The starting design is a 65-residue minibinder, and its target is a response regulatory domain-containing protein from an unclassified Candidatus Omnitrophota bacterium.

Target sequence: MNKILVIDDDQDLAEIIKAVLEYVGYSVLVSHEAKDGIIKAKEQKPDLILLDIVLPGMDGPEATKILKSENITKDIPVIFLTGLVSNEDTGSGLGSINIDGVEYQNIAKPFENEKLLEIIRSVLG

Starting design: SKEFDEERASKEGRSFYRALKRLLKEGKINLTEEEAVEIMKNYFKDRGLDSEEFVEFIKEFFANQ

The predicted pose of the binder on its target:
């Protein structure tokens, strides 16, 4: 059973995402801030991290740099959650975000259930 | 402790329904009525609890959209 870590400061959204993913058979961990999420990633070694770009304090890109700098977490795939329908604000195209020359997939909010699951399956198999 | 489990399920169900309703209204997630019902049922099933009341609340929410 694949394990997914969701990092999002919107507690209601994280709980609904957890319920969606549990429905299709994933094990889900939730964190509401980046520092706690990084700790859980090291301790629980999820197979995938869904990471909100906009977080209070340490944001998604900063958290990603930390995750990728450490051997125990650097190989865990990261998919970003974005709060914009068009995702035009930072030059980020729908479907990818570049951090330090590495491309990451993203999922725009509001996301449709089928799209969320399709992208996750494309990464985990 | 069946009575205790039913009380806890009612509280958790109300919280889950309120969260779902807020997210749909705020446009943070896009679910059909059928998807929302199935997710609620599974949420309660994983906890060994009856979802019937809250499934009706979800259906009423979508009927009023």
């Amino acid at each position: 059973m694949n394990k997914i870590l969701v990092i999002d400061d919107d507690q209601d959204l994280a709980e609904i995402i957890k319920a969606v993913l549990e429905y299709v058979g994933y094990s889900v961990l939730v964190s509401h801030e980046a520092k706690d999420g990084i700790i859980k990633a090291k301790e629980q070694k999820p197979d995938l991290i869904l990471l909100d770009i906009v977080l209070p304090g340490m944001d998604g890109p900063e958290a990603t740099k930390i995750l990728k700098s450490e051997n125990i977490t650097k190989d865990i795939p990261v998919i970003f959650l974005t709060g914009l329908v068009s995702n035009e604000d930072t030059g980020s195209g729908l479907g990818s975000i570049n951090i330090d020359g590495v491309e990451y997939q993203n999922i725009a909010k509001p996301f449709e259930n089928e799209k969320l699951l399709e992208i996750i399956r494309s990464v985990l198999g | 402790s069946k009575e205790f489990d039913e009380e806890r399920a009612s509280k958790e169900g109300r919280s889950f329904y309120r969260a779902l309703k807020r997210l749909l209204k705020e446009g943070k997630i896009n679910l059909t009525e059928e998807e929302a019902v199935e997710i609620m049922k599974n949420y309660f099933k994983d906890r060994g609890l009856d979802s019937e009341e809250f499934v009706e609340f979800i259906k009423e929410f979508f009927a009023n959209q």

The binder meets the target with two helices and the loop between them. The first helix lies against target Leu13 and Ile16 and reaches the acidic Asp10 and Asp12. The loop runs alongside target Phe111 to Asn113, and the second helix covers target Ala19, Val20 and Tyr23.

All structures and outcomes here come from calculation, not from experiment. Each design adds substitutions to the best one so far, the incumbent, and is compared with it.

## Design 1: L20V and R22L

Binder Leu20 rests on target Ile16, while binder Arg22 forms salt bridges with target Asp10 and Asp12. With both replaced, computed binding goes down sharply. No reliable pose emerges, so the new contacts are unknown. Losing a positive charge beside the aspartates is a plausible cause, but the shorter side chain at position 20 may also matter.

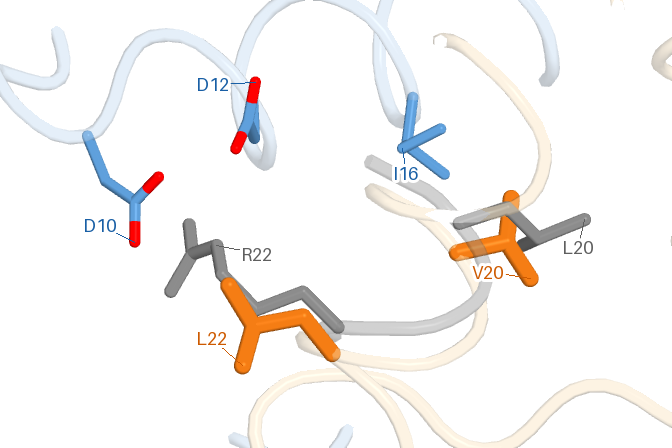
R22L and L20V near target Asp10, Asp12 and Ile16, with old side chains in gray, new ones in orange and target residues in blue. Only one of the repeated predictions is pictured each time, with dashes for its possible hydrogen bonds; the text goes by what most predictions agree on, which may be fewer bonds.

## Design 2: L23N

Binder Leu23, in the first helix, touches target Asp12, Leu13 and Ile16. Asparagine here scores about level with the incumbent and is not kept. It still reaches Leu13 and Ile16. Binder Arg22 loses its bridge to target Asp10, while binder Glu35 gains a hydrogen bond to target Asn113, so gains and losses may cancel.

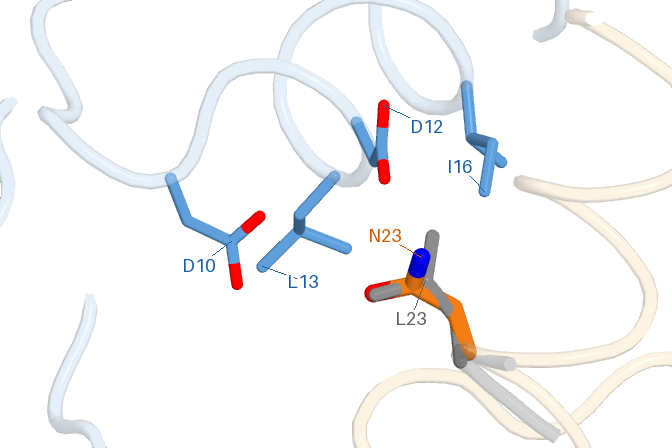
L23N with target Asp10, Asp12, Leu13 and Ile16.

## Design 3: A19S and L31T

Binder Ala19 sits against target Asp12, and Leu31 in the binder's loop lies on target Asn113. The pair is disfavored by the calculation, and its placement on the target is uncertain. Each substitution puts a hydroxyl where a nonpolar group was packed, which could be costly at either site.

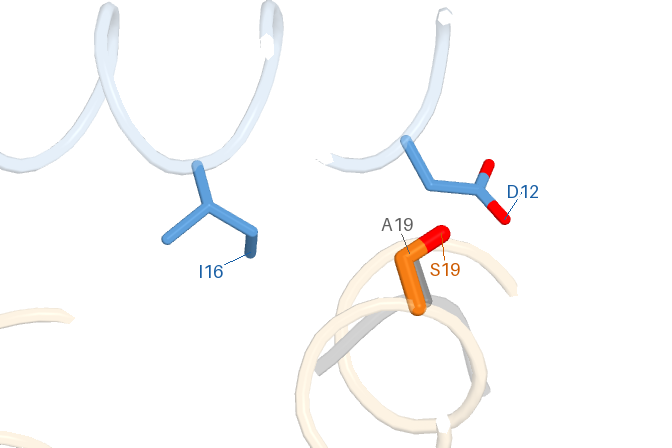
A19S beside target Asp12 and Ile16.

## Design 4: N42H

Asn42, in the binder's second helix, leans on target Tyr23. With histidine, the modelled interaction gets stronger, and this design becomes the incumbent. His42 keeps the Tyr23 contact and also reaches target Glu22. Its ring probably covers more of this surface while remaining polar enough to sit beside an acid.

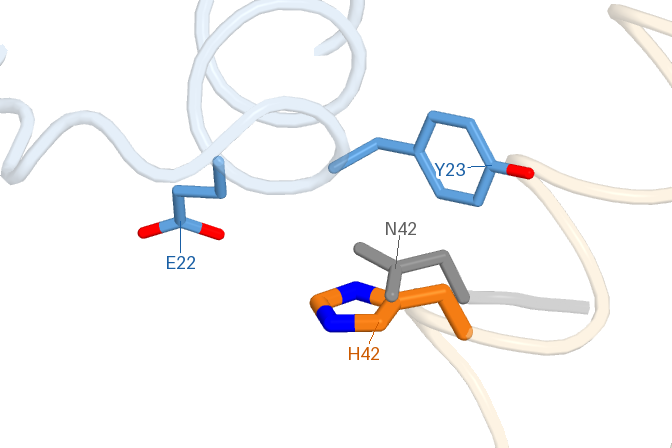
N42H with target Glu22 and Tyr23.

## Design 5: K28L and N30I

In the binder's loop, Lys28 forms a salt bridge with target Asp10. Binder Asn30 touches target Glu112 and makes a backbone hydrogen bond with target Phe111. The double substitution is expected to give a stronger binder, and both changes are carried forward.

Leu28 gives up the salt bridge and only grazes the target. Ile30 keeps the earlier contacts, adds packing on target Pro110 and forms a backbone hydrogen bond with target Asn113. Closer pairing of the two backbones may explain the gain, though neither substitution can be credited alone.

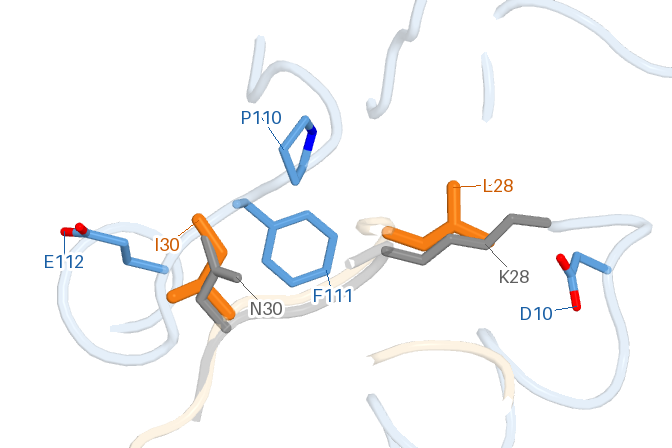
N30I and K28L with target Asp10, Pro110, Phe111 and Glu112.

## Design 6: R22V and R47H

Binder Arg22 pairs with target Asp10 and Asp12. In the incumbent, binder Arg47 bridges to target Glu22, although it also lies near the like-charged target Lys18. The design scores far below the incumbent. Neither new residue holds a steady contact, and the likely cost is the loss of salt bridges at two separate sites.

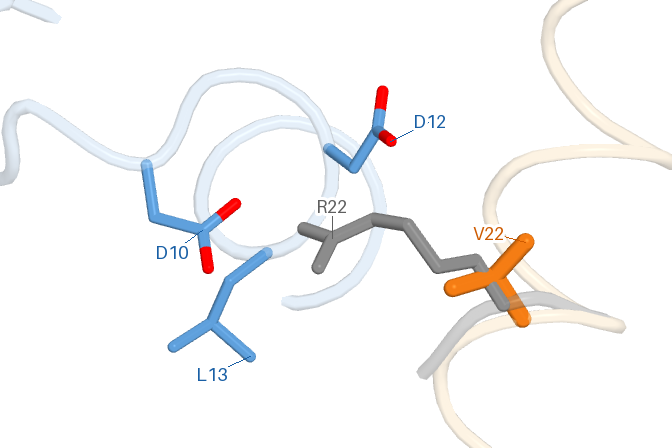
R22V near target Asp10, Asp12 and Leu13.

## Design 7: I30L

Binder Ile30 packs against target Pro110 and Glu112, with backbone hydrogen bonds to Phe111 and Asn113. Leucine leaves computed binding essentially unchanged, so isoleucine stays. Leu30 preserves these contacts and also touches Phe111, while binder Tyr43 loses its hydrogen bond to target Glu15. Either branching pattern seems compatible with the backbone pairing.

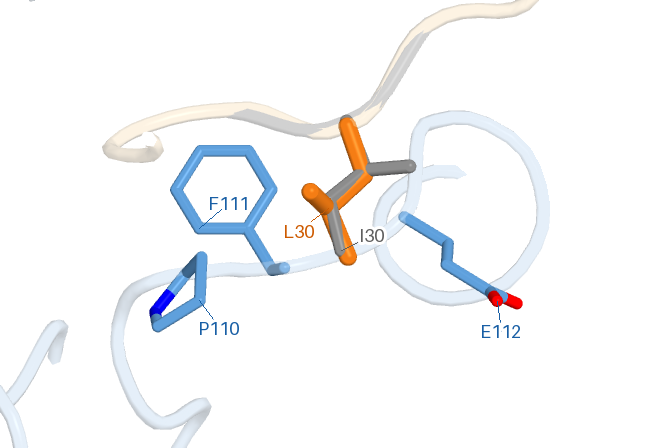
I30L with target Pro110, Phe111 and Glu112.

## Design 8: A19L

In the incumbent, the methyl group of binder Ala19 fits against target Asp12 and Ile16. With leucine, the modelled interaction gets much weaker, and no dependable pose is found. The first helix probably lies too close to the target here to admit a large side chain.

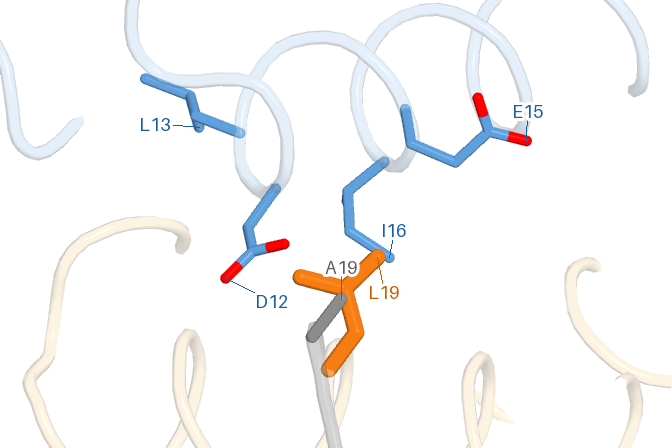
A19L among target Asp12, Leu13, Glu15 and Ile16.

## Design 9: I29V

Ile29, in the binder's loop, rests on target Phe111. The calculation has no clear preference between it and valine, and the incumbent stands. Val29 still meets the aromatic ring, which suggests that isoleucine's extra carbon contributes little.

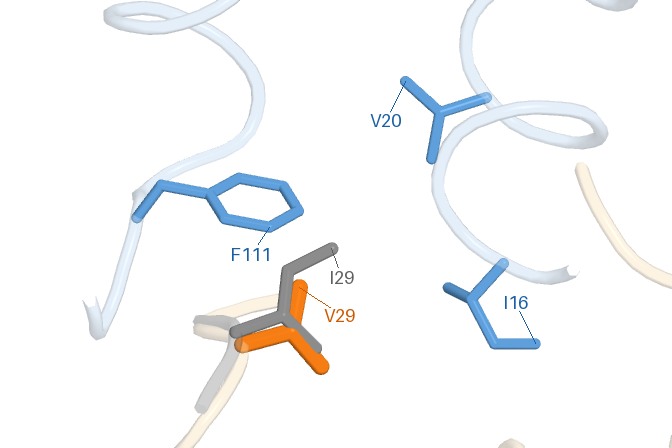
I29V with target Ile16, Val20 and Phe111.

## Design 10: A19V

This substitution returns to binder Ala19 and its contacts with target Asp12 and Ile16. Computed binding goes down. Valine touches the same residues, but other contacts lapse: binder Arg22 with target Asp10, binder Leu23 with target Asp12, and binder Tyr43 with target Glu15. As with leucine, crowding is the likely reason, with the added bulk nudging the binder out of place.

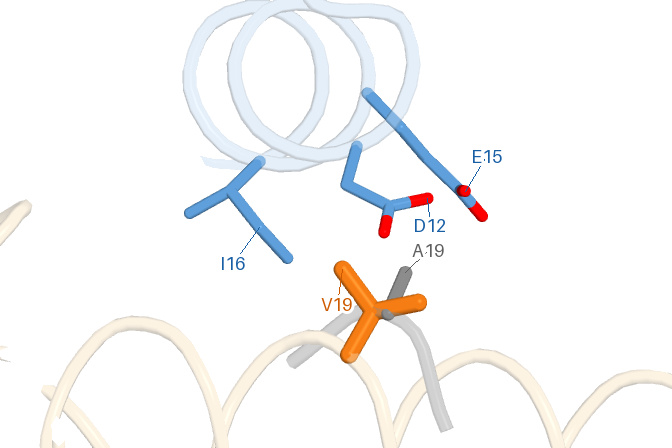
A19V with target Asp12, Glu15 and Ile16.

## Design 11: I29T

Binder Ile29, which lies on target Phe111, now becomes threonine. The result is expected to be a weaker binder. Thr29 leaves Phe111 and only brushes target Ile16 and Pro110. Binder Ile30 now touches Phe111 but loses its backbone hydrogen bond to it. Threonine has nearly the shape of the tolerated valine, so its hydroxyl is the probable problem in this nonpolar spot.

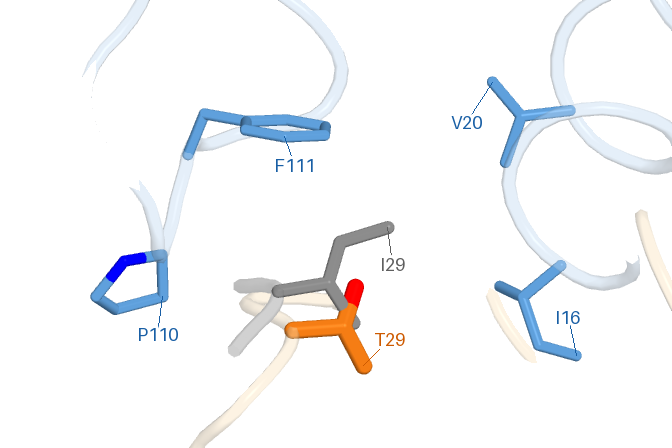
I29T with target Ile16, Val20, Pro110 and Phe111.

## Design 12: F16L and R22N

Binder Phe16 covers target Ile16 and Ala19, and binder Arg22 holds its salt bridges to the target's aspartates. This design scores below the incumbent. Leu16 contacts target Glu15 and Ile16 but misses Ala19, and Asn22 makes a hydrogen bond to target Asp12. Binder Ser15 also gains one to target Glu15. These new bonds apparently do not make up for the lost charge, the lost ring, or both.

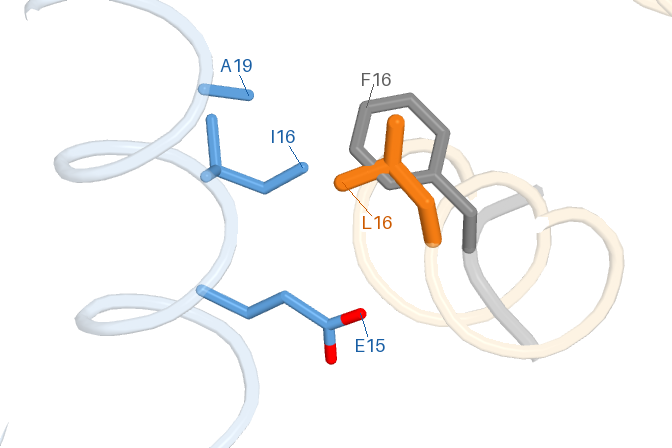
F16L with target Glu15, Ile16 and Ala19.

## Design 13: E38Y

Glu38, in the binder's second helix, lies against target Tyr23. Tyrosine here is strongly disfavored by the calculation. It too packs on Tyr23, while binder Ala19 loses touch with target Ile16 and binder Tyr43 loses its hydrogen bond to target Glu15. That bond also disappears in design 7 without clear cost, so the contacts do not explain so large a drop.

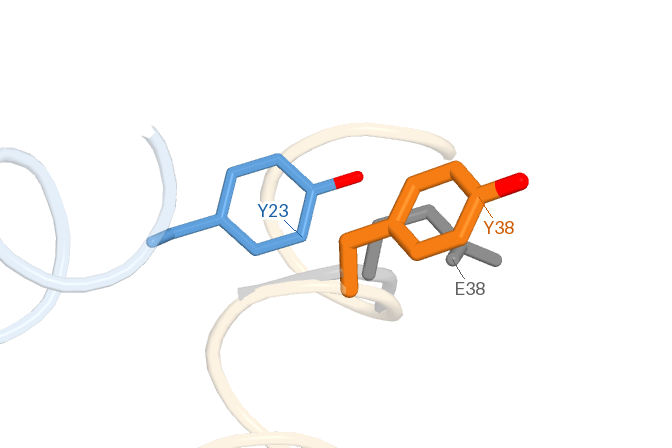
E38Y beside target Tyr23.

## Design 14: R22Y and G27F

Binder Arg22 bridges to target Asp10 and Asp12, and Gly27 in the binder's loop just skims target Pro110. With aromatic residues at both positions, computed binding falls steeply. Tyr22 finds no lasting contact, and Phe27 still only skims Pro110. The salt bridges are lost for no added packing, and replacing glycine may also strain the loop.

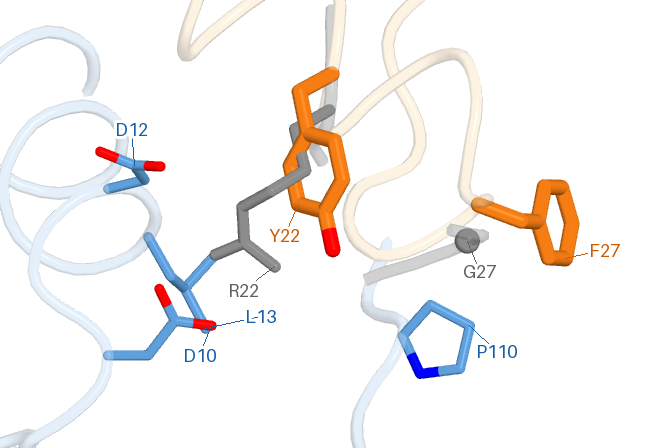
R22Y and G27F near target Asp10, Asp12, Leu13 and Pro110.

## Design 15: L28Y and H42M

Binder Leu28 lightly touches target Asp10 and the stretch from Lys109 to Phe111, while binder His42 sits on target Glu22 and Tyr23. The design is expected to be a much weaker binder. Yet Tyr28 reaches target Leu84 and makes a backbone hydrogen bond with Phe111, and Met42 adds target Ala19 to the histidine's contacts. The contacts leave the decline unexplained, and either substitution could be responsible.

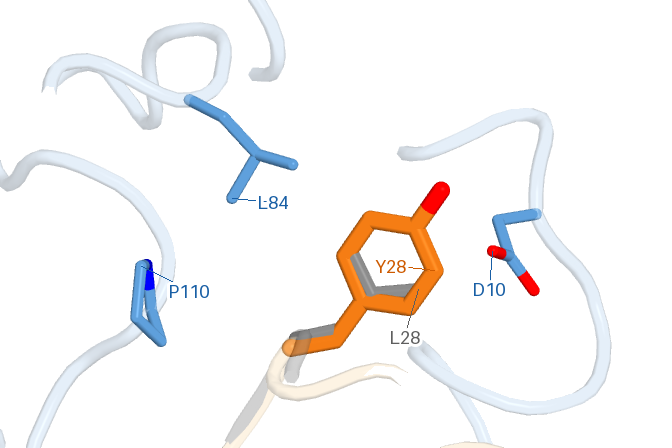
L28Y with target Asp10, Leu84 and Pro110.

## Design 16: L20M

Binder Leu20 packs against target Ile16. With methionine, the modelled interaction is about as strong as before, and leucine is retained. Met20 makes the same contact, so a flexible nonpolar chain of similar size seems to serve equally well.

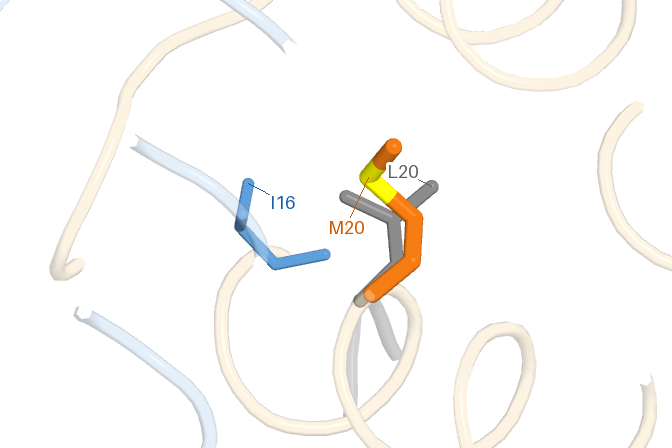
L20M beside target Ile16.

## Design 17: L23V

Binder Leu23 touches target Asp12, Leu13 and Ile16. With valine, computed binding goes up, making this the new incumbent. Val23 keeps those contacts. Binder Arg18 gains a salt bridge to Asp12, and binder Leu28 now packs on Leu13 and forms a backbone hydrogen bond with target Phe111, although binder Ala19 slips off Ile16.

A shorter side chain may let its neighbors settle closer. Asparagine, which brings no gain in design 2, is also small but less suited to the nonpolar Leu13 and Ile16.

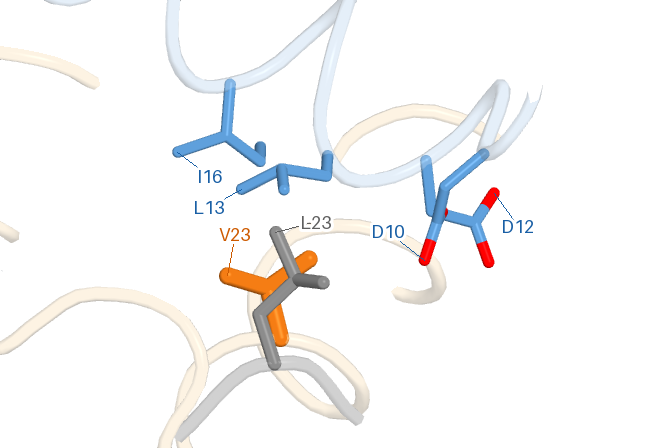
L23V with target Asp10, Asp12, Leu13 and Ile16.

## Design 18: F4Y and L49I

Binder Phe4 is early in the first helix, and binder Leu49 is in a loop after the second. Neither has a steady contact with the target. The design scores above the incumbent, and both substitutions are kept. Tyr4 and Ile49 make no steady contact either, so the interface offers no direct explanation. An effect on the binder's own fold is possible.

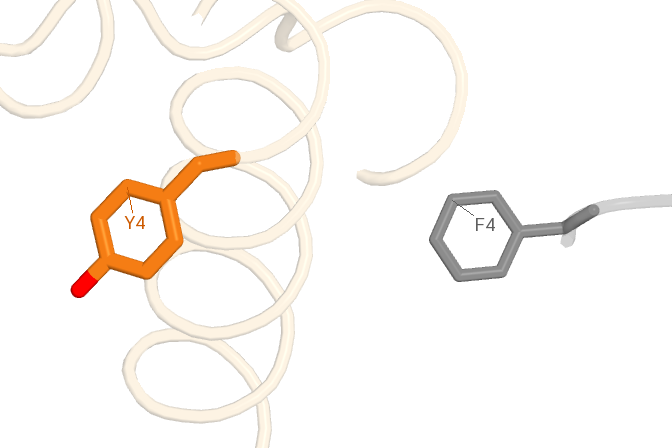
F4Y, with the old binder laid onto the new pose and no target residue close enough to draw.

## What the target wants

Design 18 is the best overall, carrying F4Y, L23V, K28L, N30I, N42H and L49I. It is expected to be a much stronger binder than the starting design, and its interface is predicted with confidence.

Final design: SKEYDEERASKEGRSFYRALKRVLKEGLIILTEEEAVEIMKHYFKDRGIDSEEFVEFIKEFFANQ

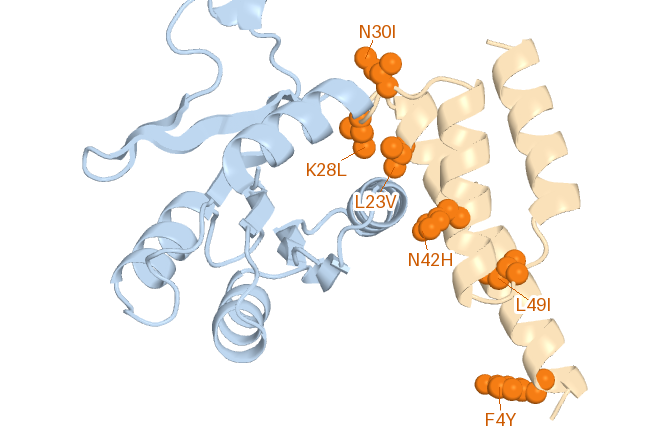
The final complex, with the target in pale blue, the binder in pale orange and the side chains that differ from the start as orange spheres.

Along the binder's first helix, the predictions favor a close nonpolar fit around target Leu13 and Ile16. Phe16 and Leu20 of the binder supply packing, with methionine tolerated at 20. Valine is preferred at 23 and alanine at 19, where larger side chains are disfavored. Positive charge suits the nearby target Asp10 and Asp12, supplied by binder Arg22 and Arg18. Every design lacking Arg22 scores lower, although each also carries another substitution.

In the binder's loop, the predictions favor backbone pairing with target Phe111 and Asn113, supported by nonpolar side chains: leucine at 28, isoleucine or valine at 29, and isoleucine or leucine at 30. The polar threonine is best avoided at 29.

On the second helix, the favored arrangement has binder Ile39 on target Ala19 and Val20, binder His42 against target Glu22 and Tyr23, and binder Arg47 paired with Glu22. Glutamate is much preferred to tyrosine at 38. Across the interface, no design that adds an aromatic residue at 22, 27, 28 or 38 is favored, and the predictions lean toward modest side chains that preserve the close fit.